# Nanobody mutations at the surface of a VRR-NUC domain-containing protein

A tryptophan on the last helix of the target, a VRR-NUC domain-containing protein, marks the site considered here. It lies beside two phenylalanines and a β-strand, with a second helix on the strand's other flank. The binder is a 126-residue nanobody. All structures and effects described here come from computation, and none has been measured.

Target sequence: MAAEKNFENRVKAYLKSKGVWYIKYWGGARFTKSGIPDLLACVNGKFVAIELKAPNGKPSELQLYTIEQIKKAGGKAFVLYPKDFNKFKEWMEHEM

Starting nanobody: QVQLQESGGGLVQAGGSLRLSCAASGSISVLNPFGWYRQAPGKEREFVAGISHVDFTQYADSVKGRFTISRDNAKNTVYLQMNSLKPEDTAVYYCAVVRPSTSLVPDYSESNVDYWGQGTQVTVSS

This is the structural model for those sequences.
Amino acid sequence: MAAEKNFENRVKAYLKSKGVWYIKYWGGARFTKSGIPDLLACVNGKFVAIELKAPNGKPSELQLYTIEQIKKAGGKAFVLYPKDFNKFKEWMEHEM
Amino acid sequence: QVQLQESGGGLVQAGGSLRLSCAASGSISVLNPFGWYRQAPGKEREFVAGISHVDFTQYADSVKGRFTISRDNAKNTVYLQMNSLKPEDTAVYYCAVVRPSTSLVPDYSESNVDYWGQGTQVTVSS
Repeated sequence: MAAEKNFENRVKAYLKSKGVWYIKYWGGARFTKSGIPDLLACVNGKFVAIELKAPNGKPSELQLYTIEQIKKAGGKAFVLYPKDFNKFKEWMEHEM
Repeated sequence: QVQLQESGGGLVQAGGSLRLSCAASGSISVLNPFGWYRQAPGKEREFVAGISHVDFTQYADSVKGRFTISRDNAKNTVYLQMNSLKPEDTAVYYCAVVRPSTSLVPDYSESNVDYWGQGTQVTVSS
């Protein structure tokens, strides 16, 4: 079982446990955008986009560009690694 | 090119408070984290506090609960509110712009600092 998928499941379980509305973005099909973060959520009325990575994963240039564009548009977007899961929960508590 | 202008340092008695300001100008990415660092005489410079592009804040253990980092994006200014000051907090305090980071938790290692301020002296007398 892949480490990134296990991490994704933990993040999803946390979001569900807090009643946060989210979707998993499925890219790669015809007519879909590339570089979109894995999870798209509404947190206390704010757009939050989360790119999940395995411990040694690197975001692509397109993912970096997308995170920057989301920030410029007033949303929040970031890359999340397994080592930062507890800090992510802290951050969510302040944002909710 | 980025310029950082620190202010608010000075002499204060133990238990007192100071607020440092850091005005940033120039080409700063929306993804740059900001940090405060300090260097006491005879010691290496150390991380004090940081704020990410999503406003996640981090603190050195020695200042947690006493110092608060914040920013005002309209003024492009970062602040460090320092309460309950101790003589051990005596140091030159530096504002820094850390290289752009997409991570929730940026790496504040000094090798990742792109720009340093000139520093402001904070002296806490007993």

Residues are numbered sequentially along each chain, without an antibody numbering scheme. Mutations are always in the nanobody, and each round is made from and compared with the working design, the best so far.

In the starting model, CDR1 rests on the target helix carrying E68, K71 and K72. CDR2 reaches across target K76, A77 and F78 to K87 and W91. CDR3 hydrogen-bonds to the backbone of target V79 and touches both helices.

## Round 1: V30P + T102P

Carrying V30P + T102P, the binder is predicted to bind better than the starting design. In CDR1, P30 keeps valine's contact with target K72 but loses K71, while the neighboring L31 shifts from target K71 to I67. In CDR3, P102 trades target I67 for V79, retaining L64 and the backbone hydrogen bond to V79. Proline may suit this nonpolar patch and stiffen the loop, although either mutation could account for the gain. The pair enters the working design.

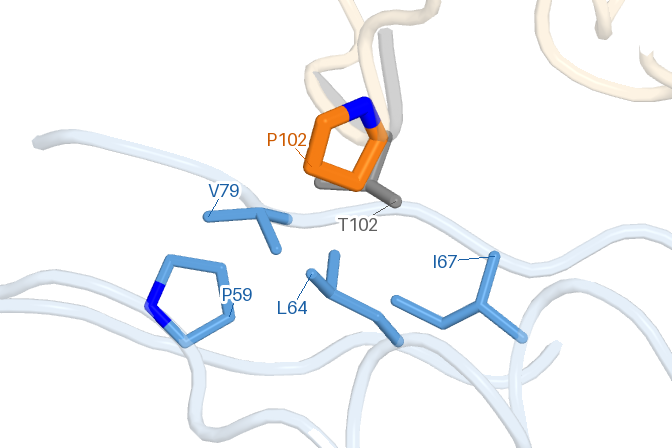
T102P among target P59, L64, I67 and V79, with the old side chain gray, the new one orange and target residues blue. Each close-up shows one of several predicted models, with close polar atoms joined by dashes; the discussion ignores those that don't recur across predictions.

## Round 2: S29Y + L104D

In our computational screen, S29Y + L104D is predicted to weaken binding greatly, and no reliable complex emerges. S29 in CDR1 only grazes target E68, whereas L104 in CDR3 sits against target F78, L80, F88 and W91. Placing a carboxylate among these hydrophobic side chains is the likelier cause, since it would shed water without finding a partner.

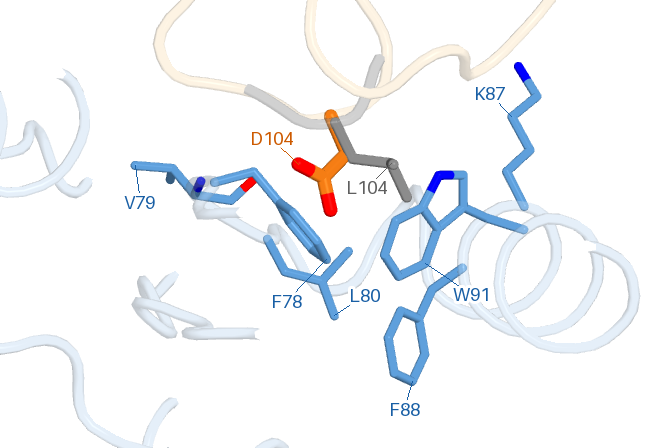
L104D, overlaid on the earlier design's pose, with target F78, L80, F88 and W91.

## Round 3: L31Y + V105H

The predicted affinity conferred by L31Y + V105H trails that of the working design by a wide margin. Beforehand, L31 lies on target I67 and E68, and V105 on target D84 and K87. Two larger, more polar rings may fit poorly in these places, but the variant cannot be positioned with confidence, so its contacts are unknown.

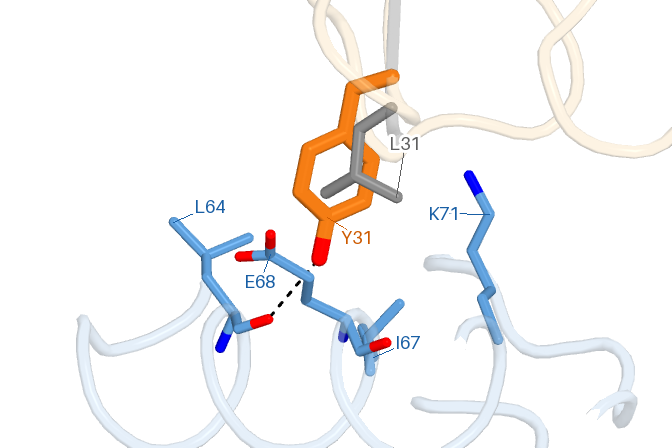
L31Y with target L64, I67, E68 and K71.

## Round 4: V54D + L104I

V54D + L104I is a large predicted loss for binding. In CDR2, D54 gains a salt bridge to target K71 and extra hydrogen bonds, but gives up valine's packing against target F78 and W91. I104 no longer reaches target L80. The new polar contacts apparently cannot repay the loss of nonpolar ones.

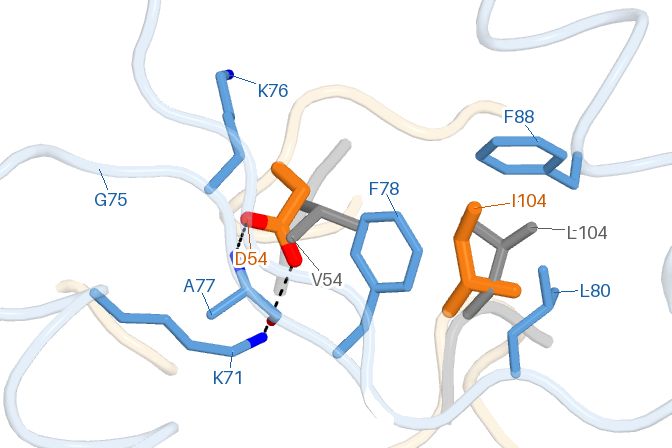
V54D + L104I with target K71, K76, A77, F78, L80 and F88.

## Round 5: P102V + L104I

Predicted affinity for the P102V + L104I variant falls steeply. V102 keeps proline's contacts and adds target I67. I104 again misses target L80 and this time also loses its backbone hydrogen bond to V79, while binder V54 leaves target F78. The recurring loss of L80 suggests that isoleucine, which branches closer to the backbone, fits this pocket less well than leucine.

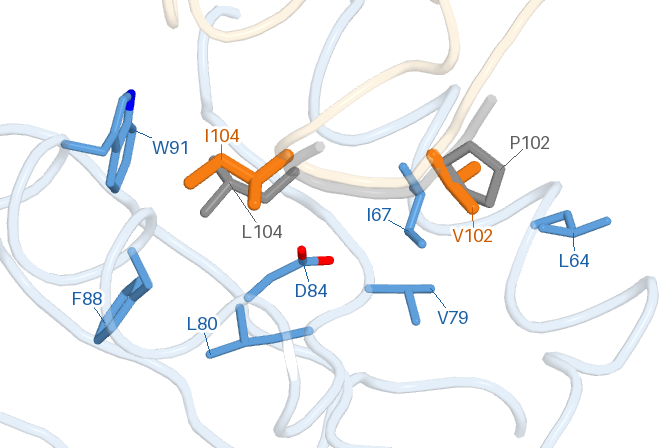
P102V + L104I with target L64, I67, V79, L80, F88 and W91.

## Round 6: S29F + P30K + D55E

Carrying S29F + P30K + D55E, the binder is expected to be severely impaired in binding. Neither F29 nor K30 makes a lasting contact, so proline's hold on target K72 disappears. Binder L31 also leaves target I67 and E68, and binder H53 loses its hydrogen bond to target K71. In CDR2, E55 approaches the like-charged target E95. Both the detachment of CDR1 and this repulsion may contribute.

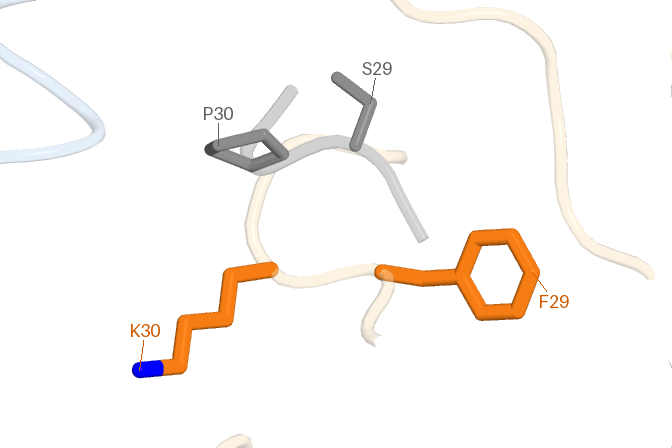
S29F + P30K, with the old binder overlaid on the new pose and no target residue near enough to draw.

## Round 7: S29R + F56S

Our screen predicts that S29R + F56S strengthens binding. R29, like serine, only brushes target E68. In CDR2, S56 surrenders most of the phenyl ring's contact with target K87 and W91, but the adjacent T57 gains a backbone hydrogen bond to K87. Binder H53 now rests on target K71, while P30 leaves target K72. The smaller side chain at 56 may let CDR2 settle closer. Both mutations are carried forward.

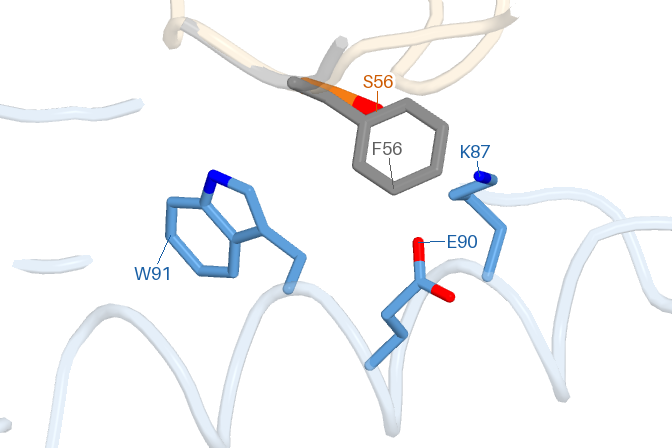
F56S with target K87, E90 and W91.

## Round 8: P30M + L31M + P102H

The computed affinity conferred by P30M + L31M + P102H roughly equals that of the working design. M30 spans target E68, K71 and K72, and M31 exchanges target I67 for K71. H102 keeps the backbone bond to target V79, lies along L64 and I67, and hydrogen-bonds to E68. This helix face seems to accept several side chains, although opposing effects could be cancelling. The mutations are not retained.

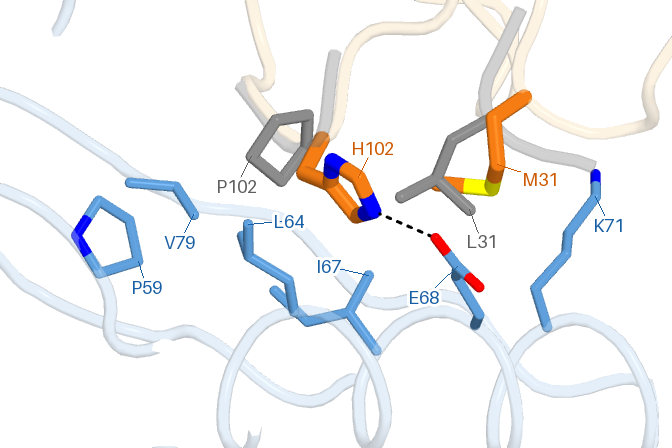
L31M + P102H with target L64, I67, E68, K71 and V79.

## Round 9: R29H + V98L + S103D

R29H + V98L + S103D is a predicted gain for binding. H29 lies against target E68, which arginine only skimmed, and binder P102 adds target I67, though H53 stops packing against target K71. In CDR3, position 98 has no stable target contact before or after, and D103, like serine, only grazes the target near V79 and Y81. Closer packing on the helix is a plausible explanation, but no single mutation can be credited. All three join the working design.

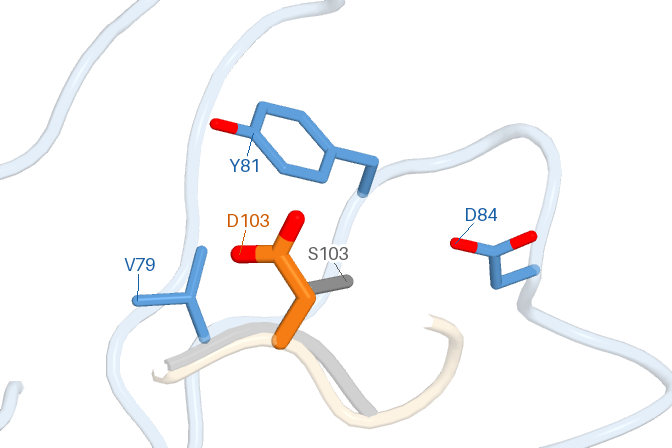
S103D with target V79, Y81 and D84.

## Round 10: P102L + L104Y + V105Y

Predicted affinity for the P102L + L104Y + V105Y variant drops sharply, and the model finds no dependable binding orientation. The three original CDR3 residues cover the target from L64 and I67, across the strand, to D84, K87 and W91. Enlarging all three may overcrowd the loop, and the hydroxyl of Y104 would probably face nonpolar surroundings.

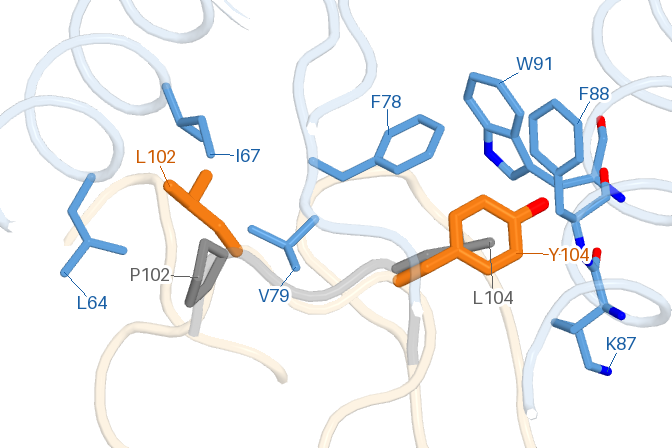
P102L + L104Y, overlaid on the earlier design's pose, with target L64, I67, F78, V79, F88 and W91.

## Round 11: S56L + P102V

Carrying S56L + P102V, the binder is predicted to bind less well than the working design. V102 reproduces proline's contacts. L56 gains packing on target W91, but binder T57 loses its hydrogen bond to target K87. Binder L104 also leaves K87, and L31 leaves target I67. The T57 bond was likewise absent with F56, suggesting that bulk at 56 obstructs it, although losing proline's rigidity may also matter.

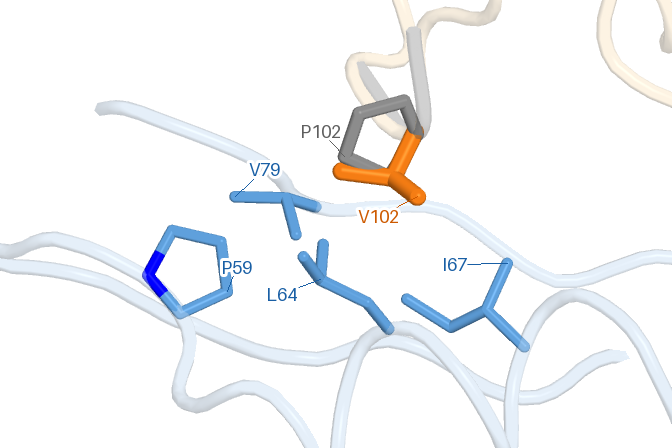
P102V with target P59, L64, I67 and V79.

## Round 12: D103G + L104F

In our screen, D103G + L104F is predicted to weaken binding. F104 touches the same target residues as leucine and keeps the backbone bond to V79, while G103 remains at the margin of the interface. The contacts do not explain the decline; a looser loop or an awkward ring fit is possible.

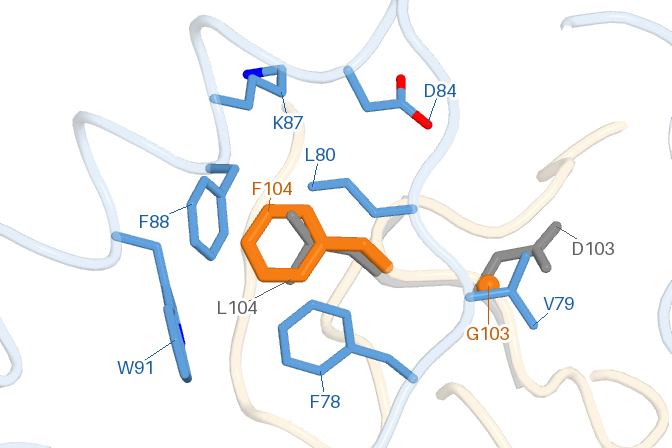
D103G + L104F with target F78, V79, L80, K87, F88 and W91.

## Round 13: D103T + L104M

The modelled affinity conferred by D103T + L104M trails that of the working design. T103 sits more firmly than aspartate on target V79 and Y81, and M104 preserves all of leucine's contacts. Binder V54 loses target K76, but the contacts otherwise offer little explanation. Methionine's greater flexibility may carry a cost.

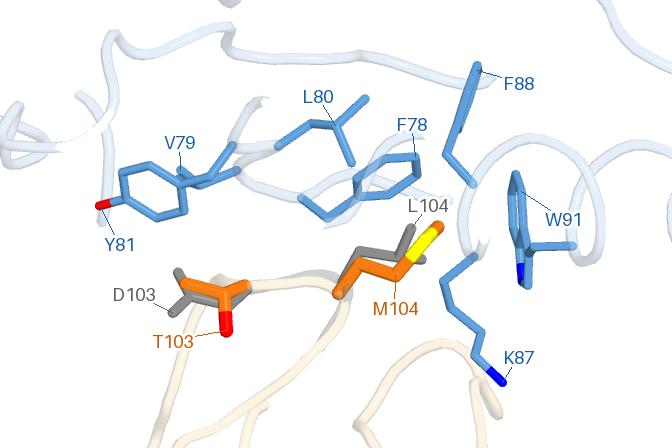
D103T + L104M with target F78, V79, L80, Y81, F88 and W91.

## Round 14: V54G + D103E

V54G + D103E is a major predicted loss for binding. G54 keeps the backbone hydrogen bond to target W91 but has no side chain to cover K76, F78 and W91. E103 gains packing on target V79 and Y81, while binder L104 loses target K87. Uncovering the aromatic pair is the more probable cause.

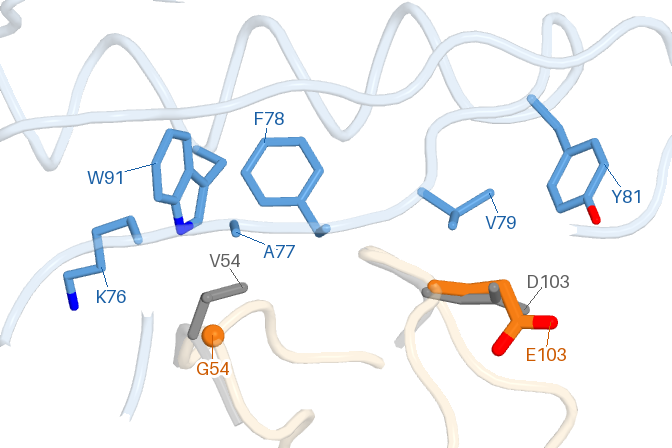
V54G + D103E with target K76, F78, V79, Y81 and W91.

## Round 15: V54M + D55E + L104W

Predicted affinity for the V54M + D55E + L104W variant goes down substantially. M54 still touches target F78 and W91 but loses K76 and the hydrogen bond to W91, and E55 makes no persistent contact. W104 extends to target D84 yet forfeits the backbone bond to V79. Binder H53 gains contacts with target K71 and F78 but loses its bond to A77. The larger side chains appear to push both loops out of their hydrogen-bonding positions.

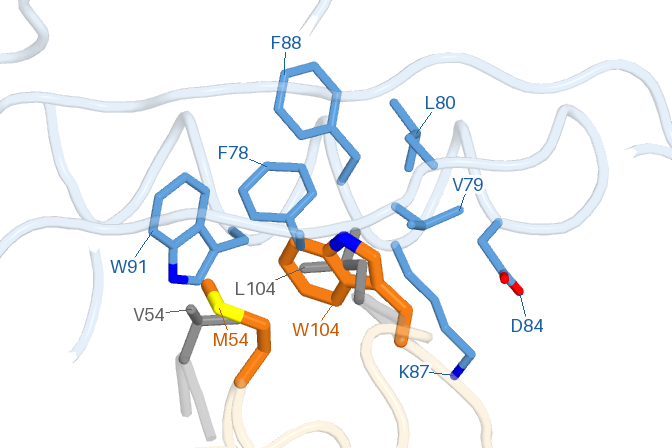
V54M + L104W with target F78, V79, L80, D84, F88 and W91.

## Round 16: V54G + D103G + V105T

Carrying V54G + D103G + V105T, the binder is heavily impaired in predicted binding. T105 adds hydrogen bonds to target D84, and G103 stays peripheral. G54 again abandons the packing on target K76, F78 and W91, while binder H53 moves its hydrogen bond from target A77 to V79. As in round 14, the missing valine at 54 is a likely contributor.

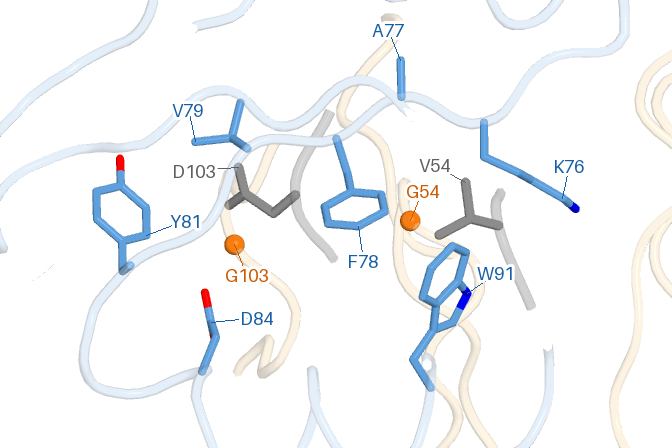
V54G + D103G with target K76, F78, V79, Y81, D84 and W91.

## Round 17: D55Y + D103Y

The screen predicts weaker binding for D55Y + D103Y. Y55 brushes target K76 where aspartate brushed W91, and Y103 spreads over target P59, V79 and Y81. The added contact does not account for the outcome. Removing two negative charges beside a lysine-rich site may be unfavorable, but this is conjecture.

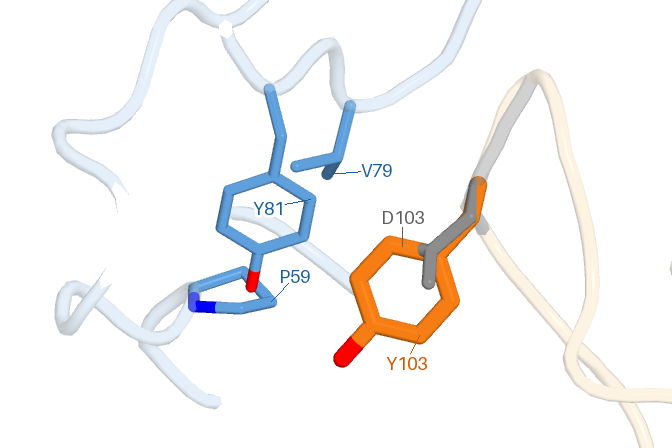
D103Y with target P59, V79 and Y81.

## Round 18: H29N + H53D + V105N

The predicted affinity conferred by H29N + H53D + V105N falls far short of that of the working design. N29 loses target E68. D53 forms a salt bridge with target K71 in place of histidine's hydrogen bonds to K71 and the A77 backbone. N105 hydrogen-bonds to target D84 but leaves K87. Binder L31 and V54 also lose target I67 and F78, respectively. As in round 4, a salt bridge to K71 seems insufficient to offset lost packing.

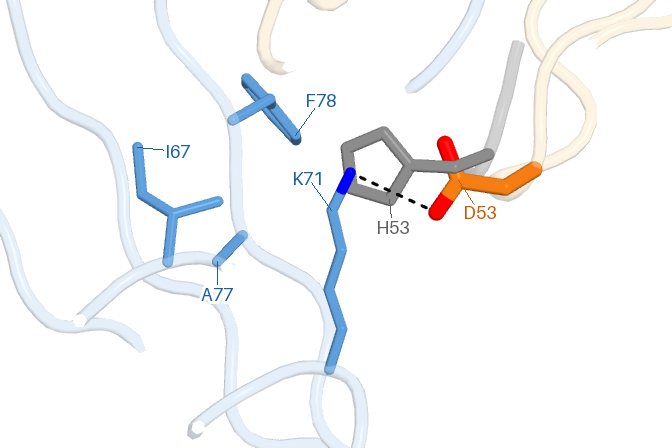
H53D with target I67, K71, A77 and F78.

## The resulting design

The best design is that of round 9, which differs from the start by S29H + V30P + F56S + V98L + T102P + S103D. Its interface is modelled with confidence, and it is predicted to bind far better than the starting nanobody.

Final sequence: QVQLQESGGGLVQAGGSLRLSCAASGSIHPLNPFGWYRQAPGKEREFVAGISHVDSTQYADSVKGRFTISRDNAKNTVYLQMNSLKPEDTAVYYCAVLRPSPDLVPDYSESNVDYWGQGTQVTVSS

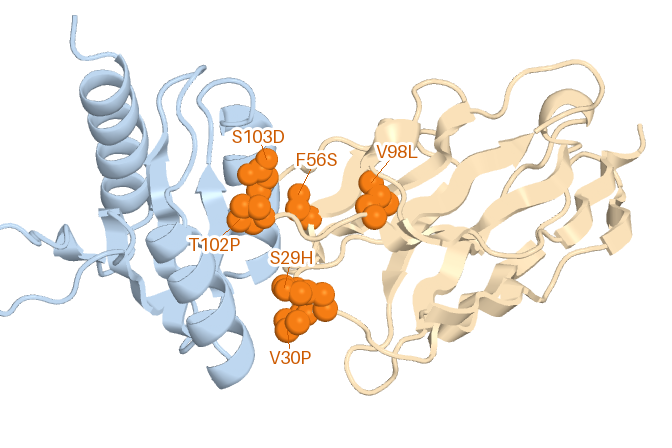
The whole final complex, with the target pale blue, the binder pale orange and side chains that differ from the start as orange spheres.

## What the predictions favor

Every round combines mutations, so preferences at individual positions are inferences. The predictions favor medium-sized aliphatic side chains on the target's aromatic patch: leucine at binder position 104 against target F78, L80, F88 and W91, and valine at 54 against K76, F78 and W91. Every variant replacing either has lower predicted affinity, with smaller declines for those carrying phenylalanine or methionine at 104.

Around this core, the models favor backbone hydrogen bonds from binder positions 102 and 104 to target V79, histidine at 53 bonding to target K71 and A77, and valine at 105 against target D84 and K87. A small residue at 56 appears to leave room for binder T57 to bond to target K87. On the opposite helix, binder H29, P30, L31 and P102 are favored, with some latitude at the last three. Aspartate is retained at 103, where variants with more packing bring no predicted benefit.

The predictions argue against placing charge on the aromatic patch, leaving it uncovered, enlarging side chains at the expense of backbone hydrogen bonds, or trading nonpolar packing for polar contacts with target K71 or D84.